# Designing a minibinder against CbpA

The target is the curved DNA-binding protein CbpA from Deinococcus, possibly just one domain of it.

Target sequence: MTYFQHITDTADLKAAYRQLCKQYHPDKGGSTQQMQAINNDYEAAMTRLLNAKPDEEYGEDKWYKSRAEEAEVEARVRAAVEKIAHLDGLDIEIVGAWVWVGGDTRTHKDALKAADYWFMGKRKMWAFKGKFSRGRSNTSMEELREKYGSEKVHTRSRSLKAV

Starting binder: MSYEDIFNDLLEQYYENQEPLEEFIAKFKELAGSDESVKRAIERAEEMLKEMGPDDPELEMEIIMIMRAFVSQ

Structure prediction before any mutation:
């Protein structure tokens, strides 16, 4: 089956994917095989739509530097949805590089944590972000640890030693 | 109990009770905010929270990441 054959816009593709995930959810009798077919068709459709974008949408002054970068980010977003799409009672929405999850998220808290989703207290929803805004100093746990990690190690060593 | 243990317990409550971010930060500050090893991270988190607009979920994630990086060793 071809689920997305007439879609010409990535936002419409993501909206259609959300509706198909709801329709073929295990609660509604969907199967893993049906969801895999939907996921495969989504990937093919996204590839087609990205290849149709004009080159001027990419560059050092743009959100995505290249078509390859956008494809990689969209693959991360799809993988994040795939990890949780089978769970009962979730309301999943894809907006740009965000995956937003509402519904019965308390029941699935541990699965969401394991899939690298974060609880967002202002919106009371869980979220995954495929690409952060360009910002050097505050996007990497490794960078944050390097900035402050040596102080933490010295404090730990000192507190373990007797005078 | 270590500050990492305190942080993880409070983070679990944050997830379980679906609390406002402000409440999570305030609880951690009350329990650990006088310790010099974590004080800078809490101060940074509070500054970012004051600058955060209503529609800045990326910054919300960064606040938790900064606090976690300080206690995760």

Every structure here is computed, and every verdict on binding is a prediction drawn from those structures, not a measurement.

## Helix 3 and the loop after helix 1

Is complex formation predicted to be favoured or disfavoured by R44M, in the binder's helix 3?

Result: Disfavoured. R44 has no lasting contact with the target, and with methionine in its place the binder cannot be positioned with confidence. The contacts offer no explanation. The starting binder remains the template, the best design so far, on which each step builds.

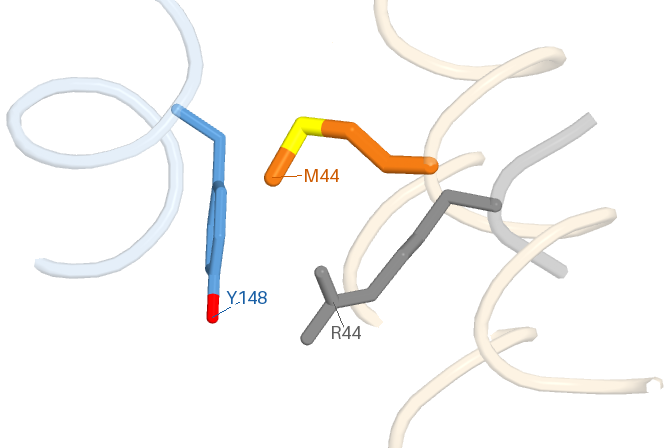
R44M near the target's Y148, with the old side chain gray, the new one orange and target residues blue. Only one of the repeated predictions is pictured each time, with dashes for its possible hydrogen bonds; the text counts only contacts that most of the models share.

Does R44M together with P20E, in the loop after helix 1, leave predicted binding better or worse than the template's?

Result: Better. The binder's P20 only grazes the target's G121, whereas E20 forms a salt bridge with the target's K124. M44 now rests against the target's Y148, which the binder's F70 leaves. Since R44M alone is a setback, P20E appears to make the difference, perhaps by anchoring the loop to a complementary charge. Both edits enter the template.

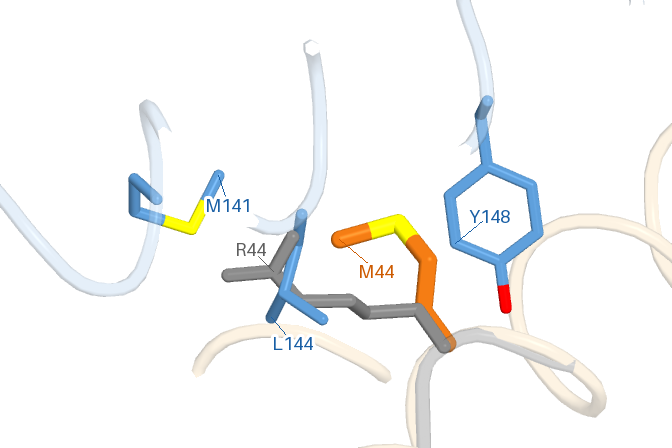
R44M with the target's M141, L144 and Y148, the old binder laid onto the new pose.

## Side chains along helices 1, 3 and 4

How do Y15F in helix 1 and E51D in helix 3 alter predicted recognition of the target?

Result: Recognition worsens greatly, and no reliable pose emerges. In the template, the binder's Y15 lies against the target's K109, K113, F119 and W126, while E51 has no regular partner. Phenylalanine keeps the ring but drops the hydroxyl, which makes Y15F the natural suspect, although this step cannot separate the two edits.

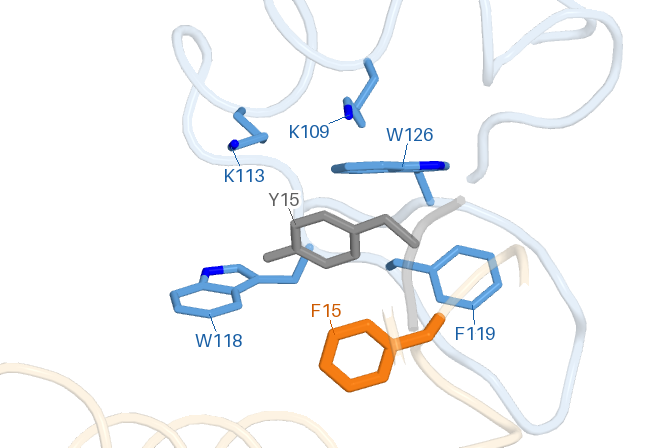
Y15F laid onto the earlier design's pose, with the target's K109, K113, W118, F119 and W126.

Is predicted binding weaker or stronger with E43Q in helix 3 and E60F in helix 4?

Result: Much weaker, with the binder's placement left uncertain. Its E43 makes no consistent contact, but E60 leans on the target's M120 and hydrogen-bonds to the backbone of the loop residues G121 and K122. A phenyl ring cannot accept those bonds, a plausible cause of the decline, though E43Q may contribute.

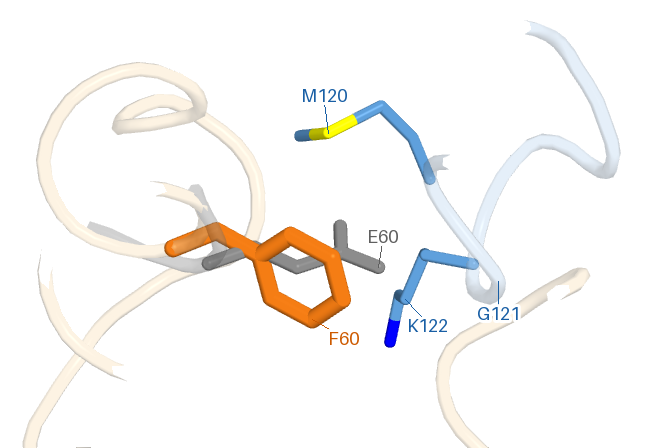
E60F laid onto the earlier design's pose, with the target's M120, G121 and K122.

Do D9E in helix 1 and E47R in helix 3 favour or disfavour the modelled complex?

Result: They favour it. Position 9 has no steady partner before or after. Neither does E47, but the longer R47 donates a hydrogen bond to the backbone of the target's Y148. The binder shifts, bringing its M48 and E51 against Y148 and M44 against G149, while giving up contacts with the target's R136. Closer engagement of helix 3 may explain the gain, but neither edit is tested alone. Both are carried forward.

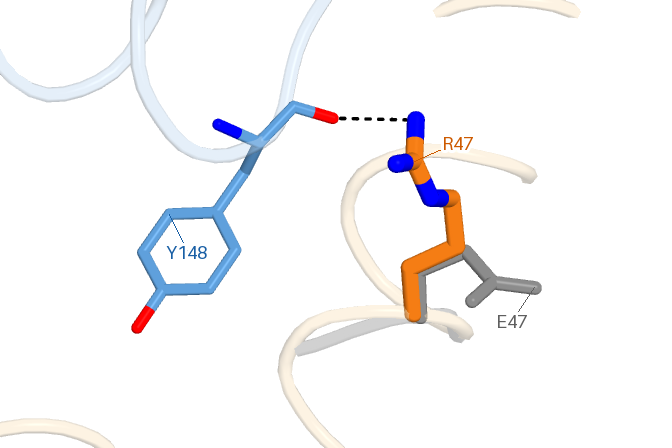
E47R with the target's Y148, the old binder laid onto the new pose.

Does E51D by itself leave the binder better or worse at binding in the prediction?

Result: Neither; binding looks about equal. The shorter D51 still touches and hydrogen-bonds to the target's Y148, but loses E51's salt bridge with K147, so that bridge seems dispensable. This adds to the suspicion on Y15F in the earlier pair, although the template has changed since then. E51 stays.

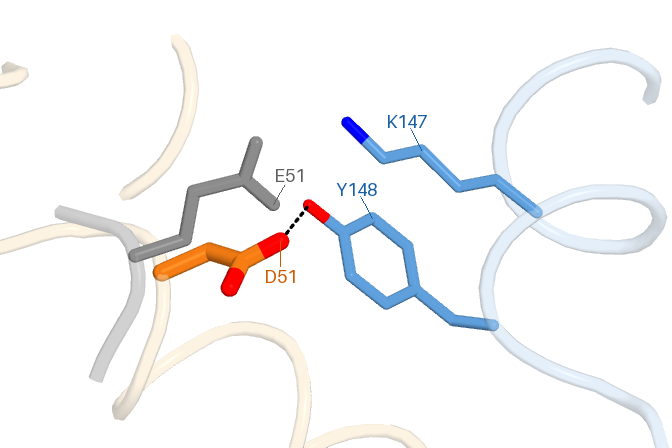
E51D with the target's K147 and Y148.

## Helix 4 and the surrounding contacts

How does L59F, in helix 4, alter the way the binder is predicted to recognise the target?

Result: Recognition worsens sharply. The binder's L59 nestles against the target's Y148, whereas F59 finds no stable partner. The pose moves, and helix 3 loses the packing of M44 on the target's G149 and of E51 on Y148. The larger, rigid ring may fit poorly in this setting.

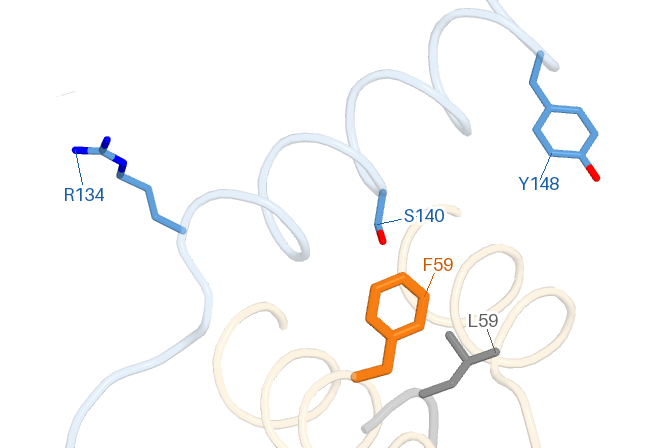
L59F with the target's R134, S140 and Y148.

Weaker or stronger in the model: the binder with both L59F and I66Y, also in helix 4?

Result: Neither. F59 merely brushes the target's R136, and Y66 gives up the hydrophobic contacts that I66 makes with the target's M141 and L144. The pose again shifts and helix 3 again loses contacts. I66Y thus seems to offset the large cost of L59F, in a way the contacts do not explain. The template is unchanged.

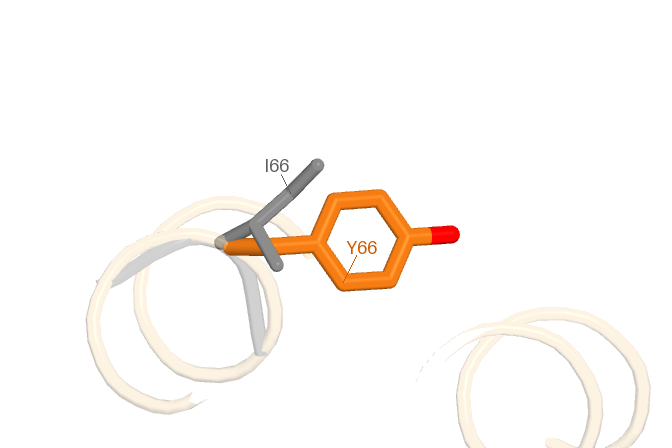
I66Y, the old binder laid onto the new pose, with no target residue close enough to draw.

Is the predicted complex favoured or disfavoured by M61L and R68M, both in helix 4?

Result: Strongly disfavoured. The binder's M61 sits among the target's W98, W118, M120, A127 and F132, a hydrophobic patch formed largely by strands. L61 keeps most of these but no longer reaches A127, and M68 loses R68's contact with W118. The binder shifts, pulling M44 off the target's Y148 and G149. Methionine's slender, flexible chain may suit this patch better than branched leucine, but either edit could be responsible.

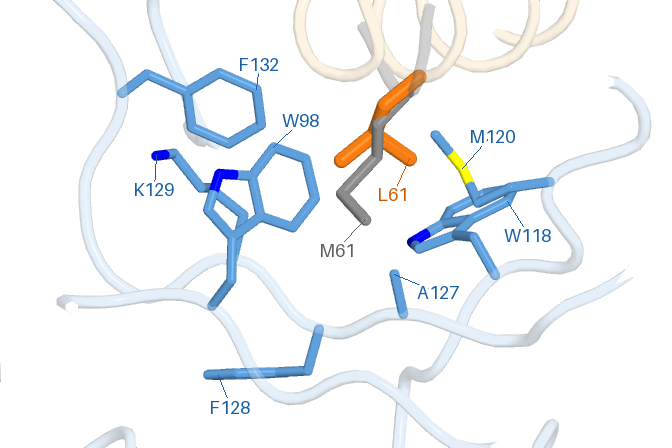
M61L with the target's W98, W118, M120, A127, F128, K129 and F132.

Is binding expected to be better or worse with M52L, in the loop before helix 4, and E58V, in the helix itself?

Result: Far worse, and the model settles on no trustworthy pose. The binder's M52 only skims the target's K122. E58 does much more: it lies against the target's F132 and S133, hydrogen-bonds to the side chain and backbone of S133, and pairs with R134. Valine can make none of these polar links, so it is the likelier cause, though it is not isolated.

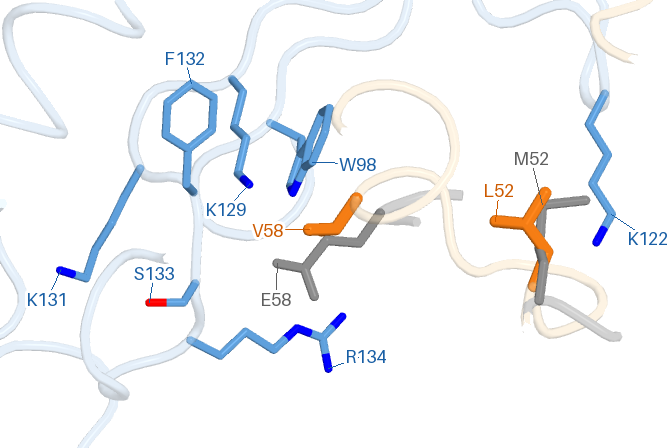
E58V and M52L with the target's W98, K122, K129, K131, F132, S133 and R134.

What do E4D, in helix 1, and E58R do to predicted recognition?

Result: Recognition worsens greatly. Position 4 has no steady target contact with either acid. R58 retains none of E58's contacts, and the binder adopts a different pose. A positive charge where an acid meets the target's R134 could be repelled, and arginine cannot replace glutamate as a hydrogen-bond acceptor. That points to E58R, without clearing E4D.

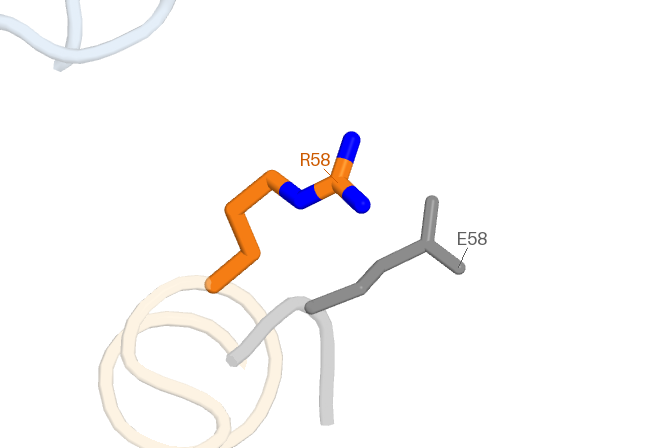
E58R, the old binder laid onto the new pose, with no target residue near enough to show.

Weaker or stronger, as predicted: the binder with E20D in the loop and A41S in helix 3?

Result: Weaker. D20 preserves the salt bridge with the target's K124, and position 41 has no regular partner either way. Yet the pose shifts: the binder's M44, M48 and E51 lose contacts with the target's G149, Y148 and K147, despite new contacts elsewhere. A shorter acid might tug the binder out of place, or serine might unsettle helix 3; this step cannot tell which.

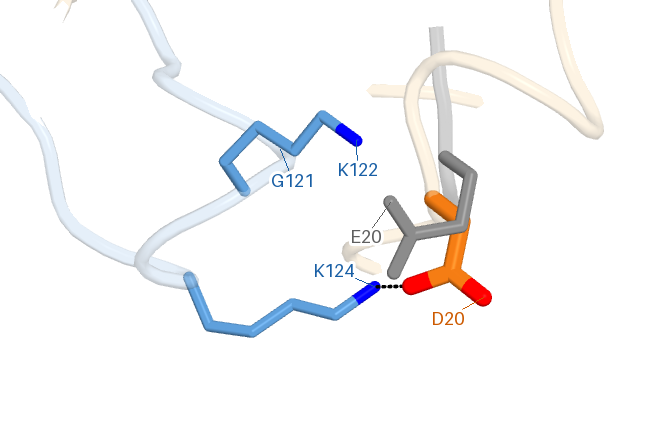
E20D with the target's G121, K122 and K124.

Does E62F, in helix 4, favour or disfavour complex formation in the model?

Result: It disfavours it. The binder's E62 lies along the target's F132 and R134 and forms a salt bridge with the latter. F62 instead meets the target's R136, L144 and Y148, while the binder's E51 loses Y148 and K147, and M44 loses G149. The ring may be competing with helix 3 for the same surface, so its new packing comes at a price.

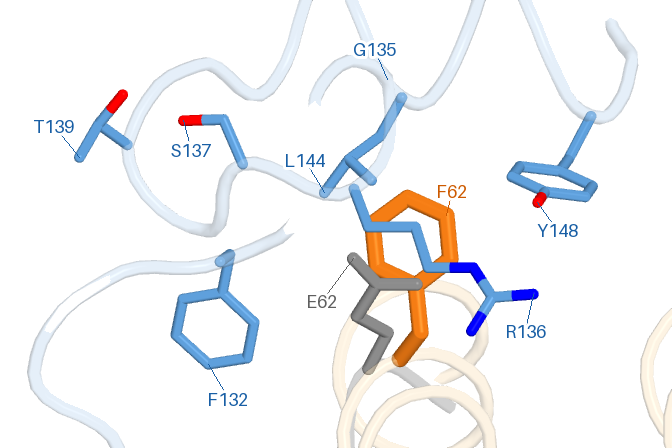
E62F with the target's F132, G135, R136, S137, T139, L144 and Y148.

## Helices 1 and 4 across the target's strands

Do Y15M and E58F leave predicted binding better or worse than the template's?

Result: Far worse. Both positions change partners entirely. M15 leaves the tyrosine's site for the target's W98, W100 and M120, and F58 leaves the region around the target's S133 for D91, G102 and M125. The binder's E12 and E16 also lose their salt bridges with the target's K109. The binder seems to have slid off its footing, and the effects of the two edits cannot be separated.

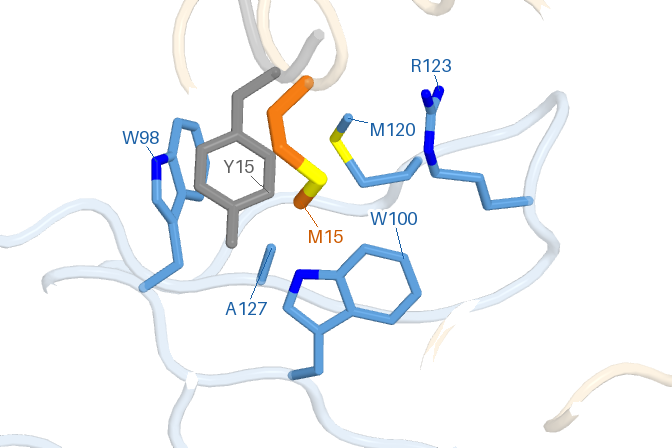
Y15M with the target's W98, W100, M120, R123 and A127, the old binder laid onto the new pose.

How does I64L, in helix 4, alter modelled recognition?

Result: Recognition improves. Isoleucine and leucine both rest on the target's W118, but the pose adjusts. The binder's Y15 leaves the target's K113, settles against R106, and gains hydrogen bonds to T105 and the R106 backbone; E51 loses its bridge to K147. Leucine branches farther from the backbone and is more at home in a helix, which may let the binder seat itself better. I64L joins the template.

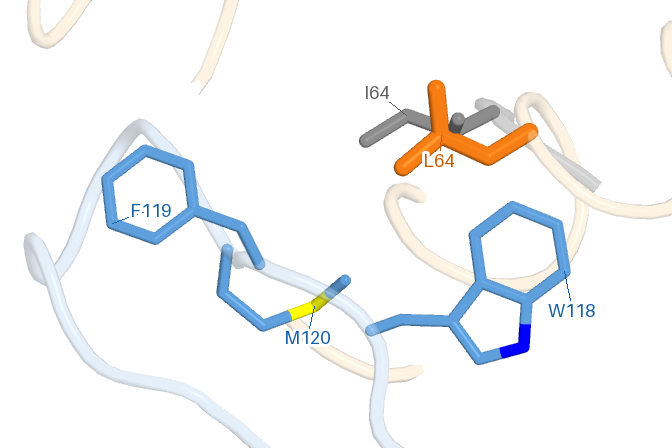
I64L with the target's W118, F119 and M120.

Is the binder with E60V predicted to bind more weakly or more strongly?

Result: Much more weakly. V60 still touches the target's M120, but the hydrogen bonds to the backbone of G121 and K122 vanish. As the pose moves, the binder's E20 loses the target's K124, and M44 loses R145. This single edit supports the reading of E60F: hydrophobic contact appears to be no substitute for a carboxylate that accepts bonds from this loop.

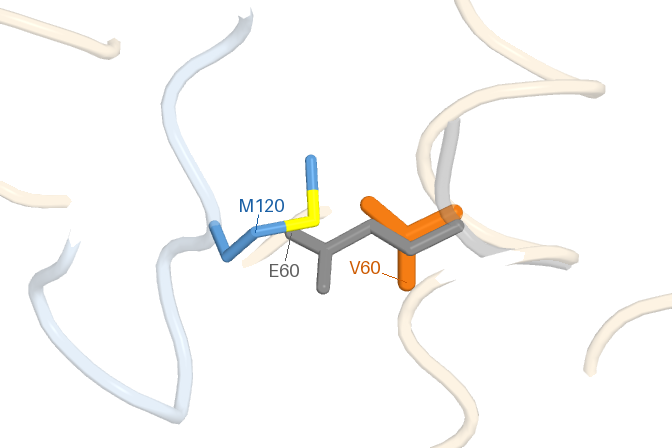
E60V with the target's M120, the old binder laid onto the new pose.

Is complex formation expected to be favoured or disfavoured by Y15K?

Result: Strongly disfavoured, with no dependable pose. In the template, the binder's Y15 fits among the target's T105, R106, K109, F119 and W126, hydrogen-bonding to T105 and the R106 backbone. Lysine removes the ring and would set a positive charge beside two basic residues. Taken with the phenylalanine and methionine variants, each of which carries a second edit, this suggests that the site prefers ring and hydroxyl together.

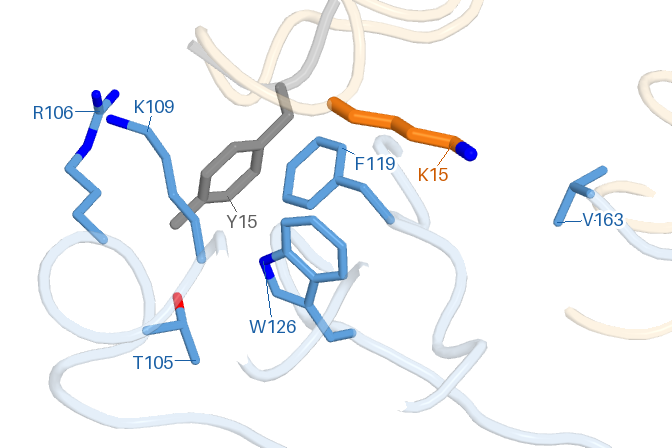
Y15K with the target's T105, R106, K109, F119, W126 and V163.

## What the target wants from a binder

The best design carries D9E, P20E, R44M, E47R and I64L. It is predicted to bind far better than the starting binder, and its interface is modelled with confidence.

Best design: MSYEDIFNELLEQYYENQEELEEFIAKFKELAGSDESVKRAIEMAERMLKEMGPDDPELEMEILMIMRAFVSQ

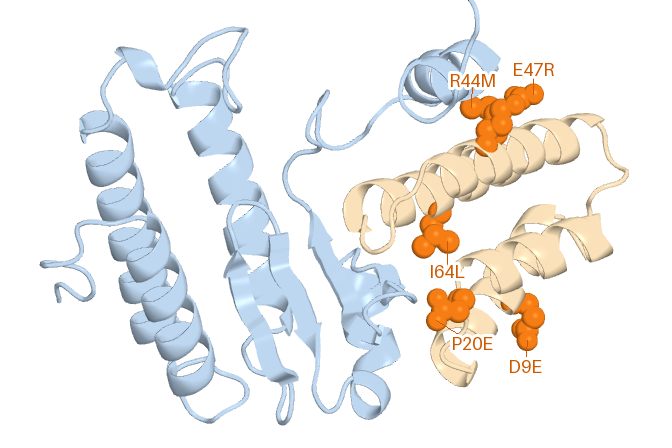
The whole final complex, with the target pale blue, the binder pale orange and side chains that differ from the start as orange spheres.

The predictions favour a hydrophobic centre on the binder's helix 4. M61, L64 and M65 cover the patch around the target's W118, with leucine preferred to isoleucine at 64, while I66, A69 and F70 meet the target's M141.

Around that centre, they favour specific polar partners. The binder's E60 bonds to the target's G121 and K122 backbone, E58 to S133, and E20 to K124. Tyrosine at 15 combines aromatic packing with hydrogen bonding, flanked by the acids E12 and E16 facing the target's basic helix. On helix 3, M44, R47, M48 and E51 engage the region around the target's Y148, and position 51 tolerated aspartate when tested alone.

The predictions argue against hydrophobic replacements for E58 or E60, positive charge at 15 or 58, and phenylalanine introduced alone at 59 or 62. The evidence at 58 comes only from paired edits. Throughout, an edit is best judged by the whole interface, because a local contact can survive while distant ones are lost.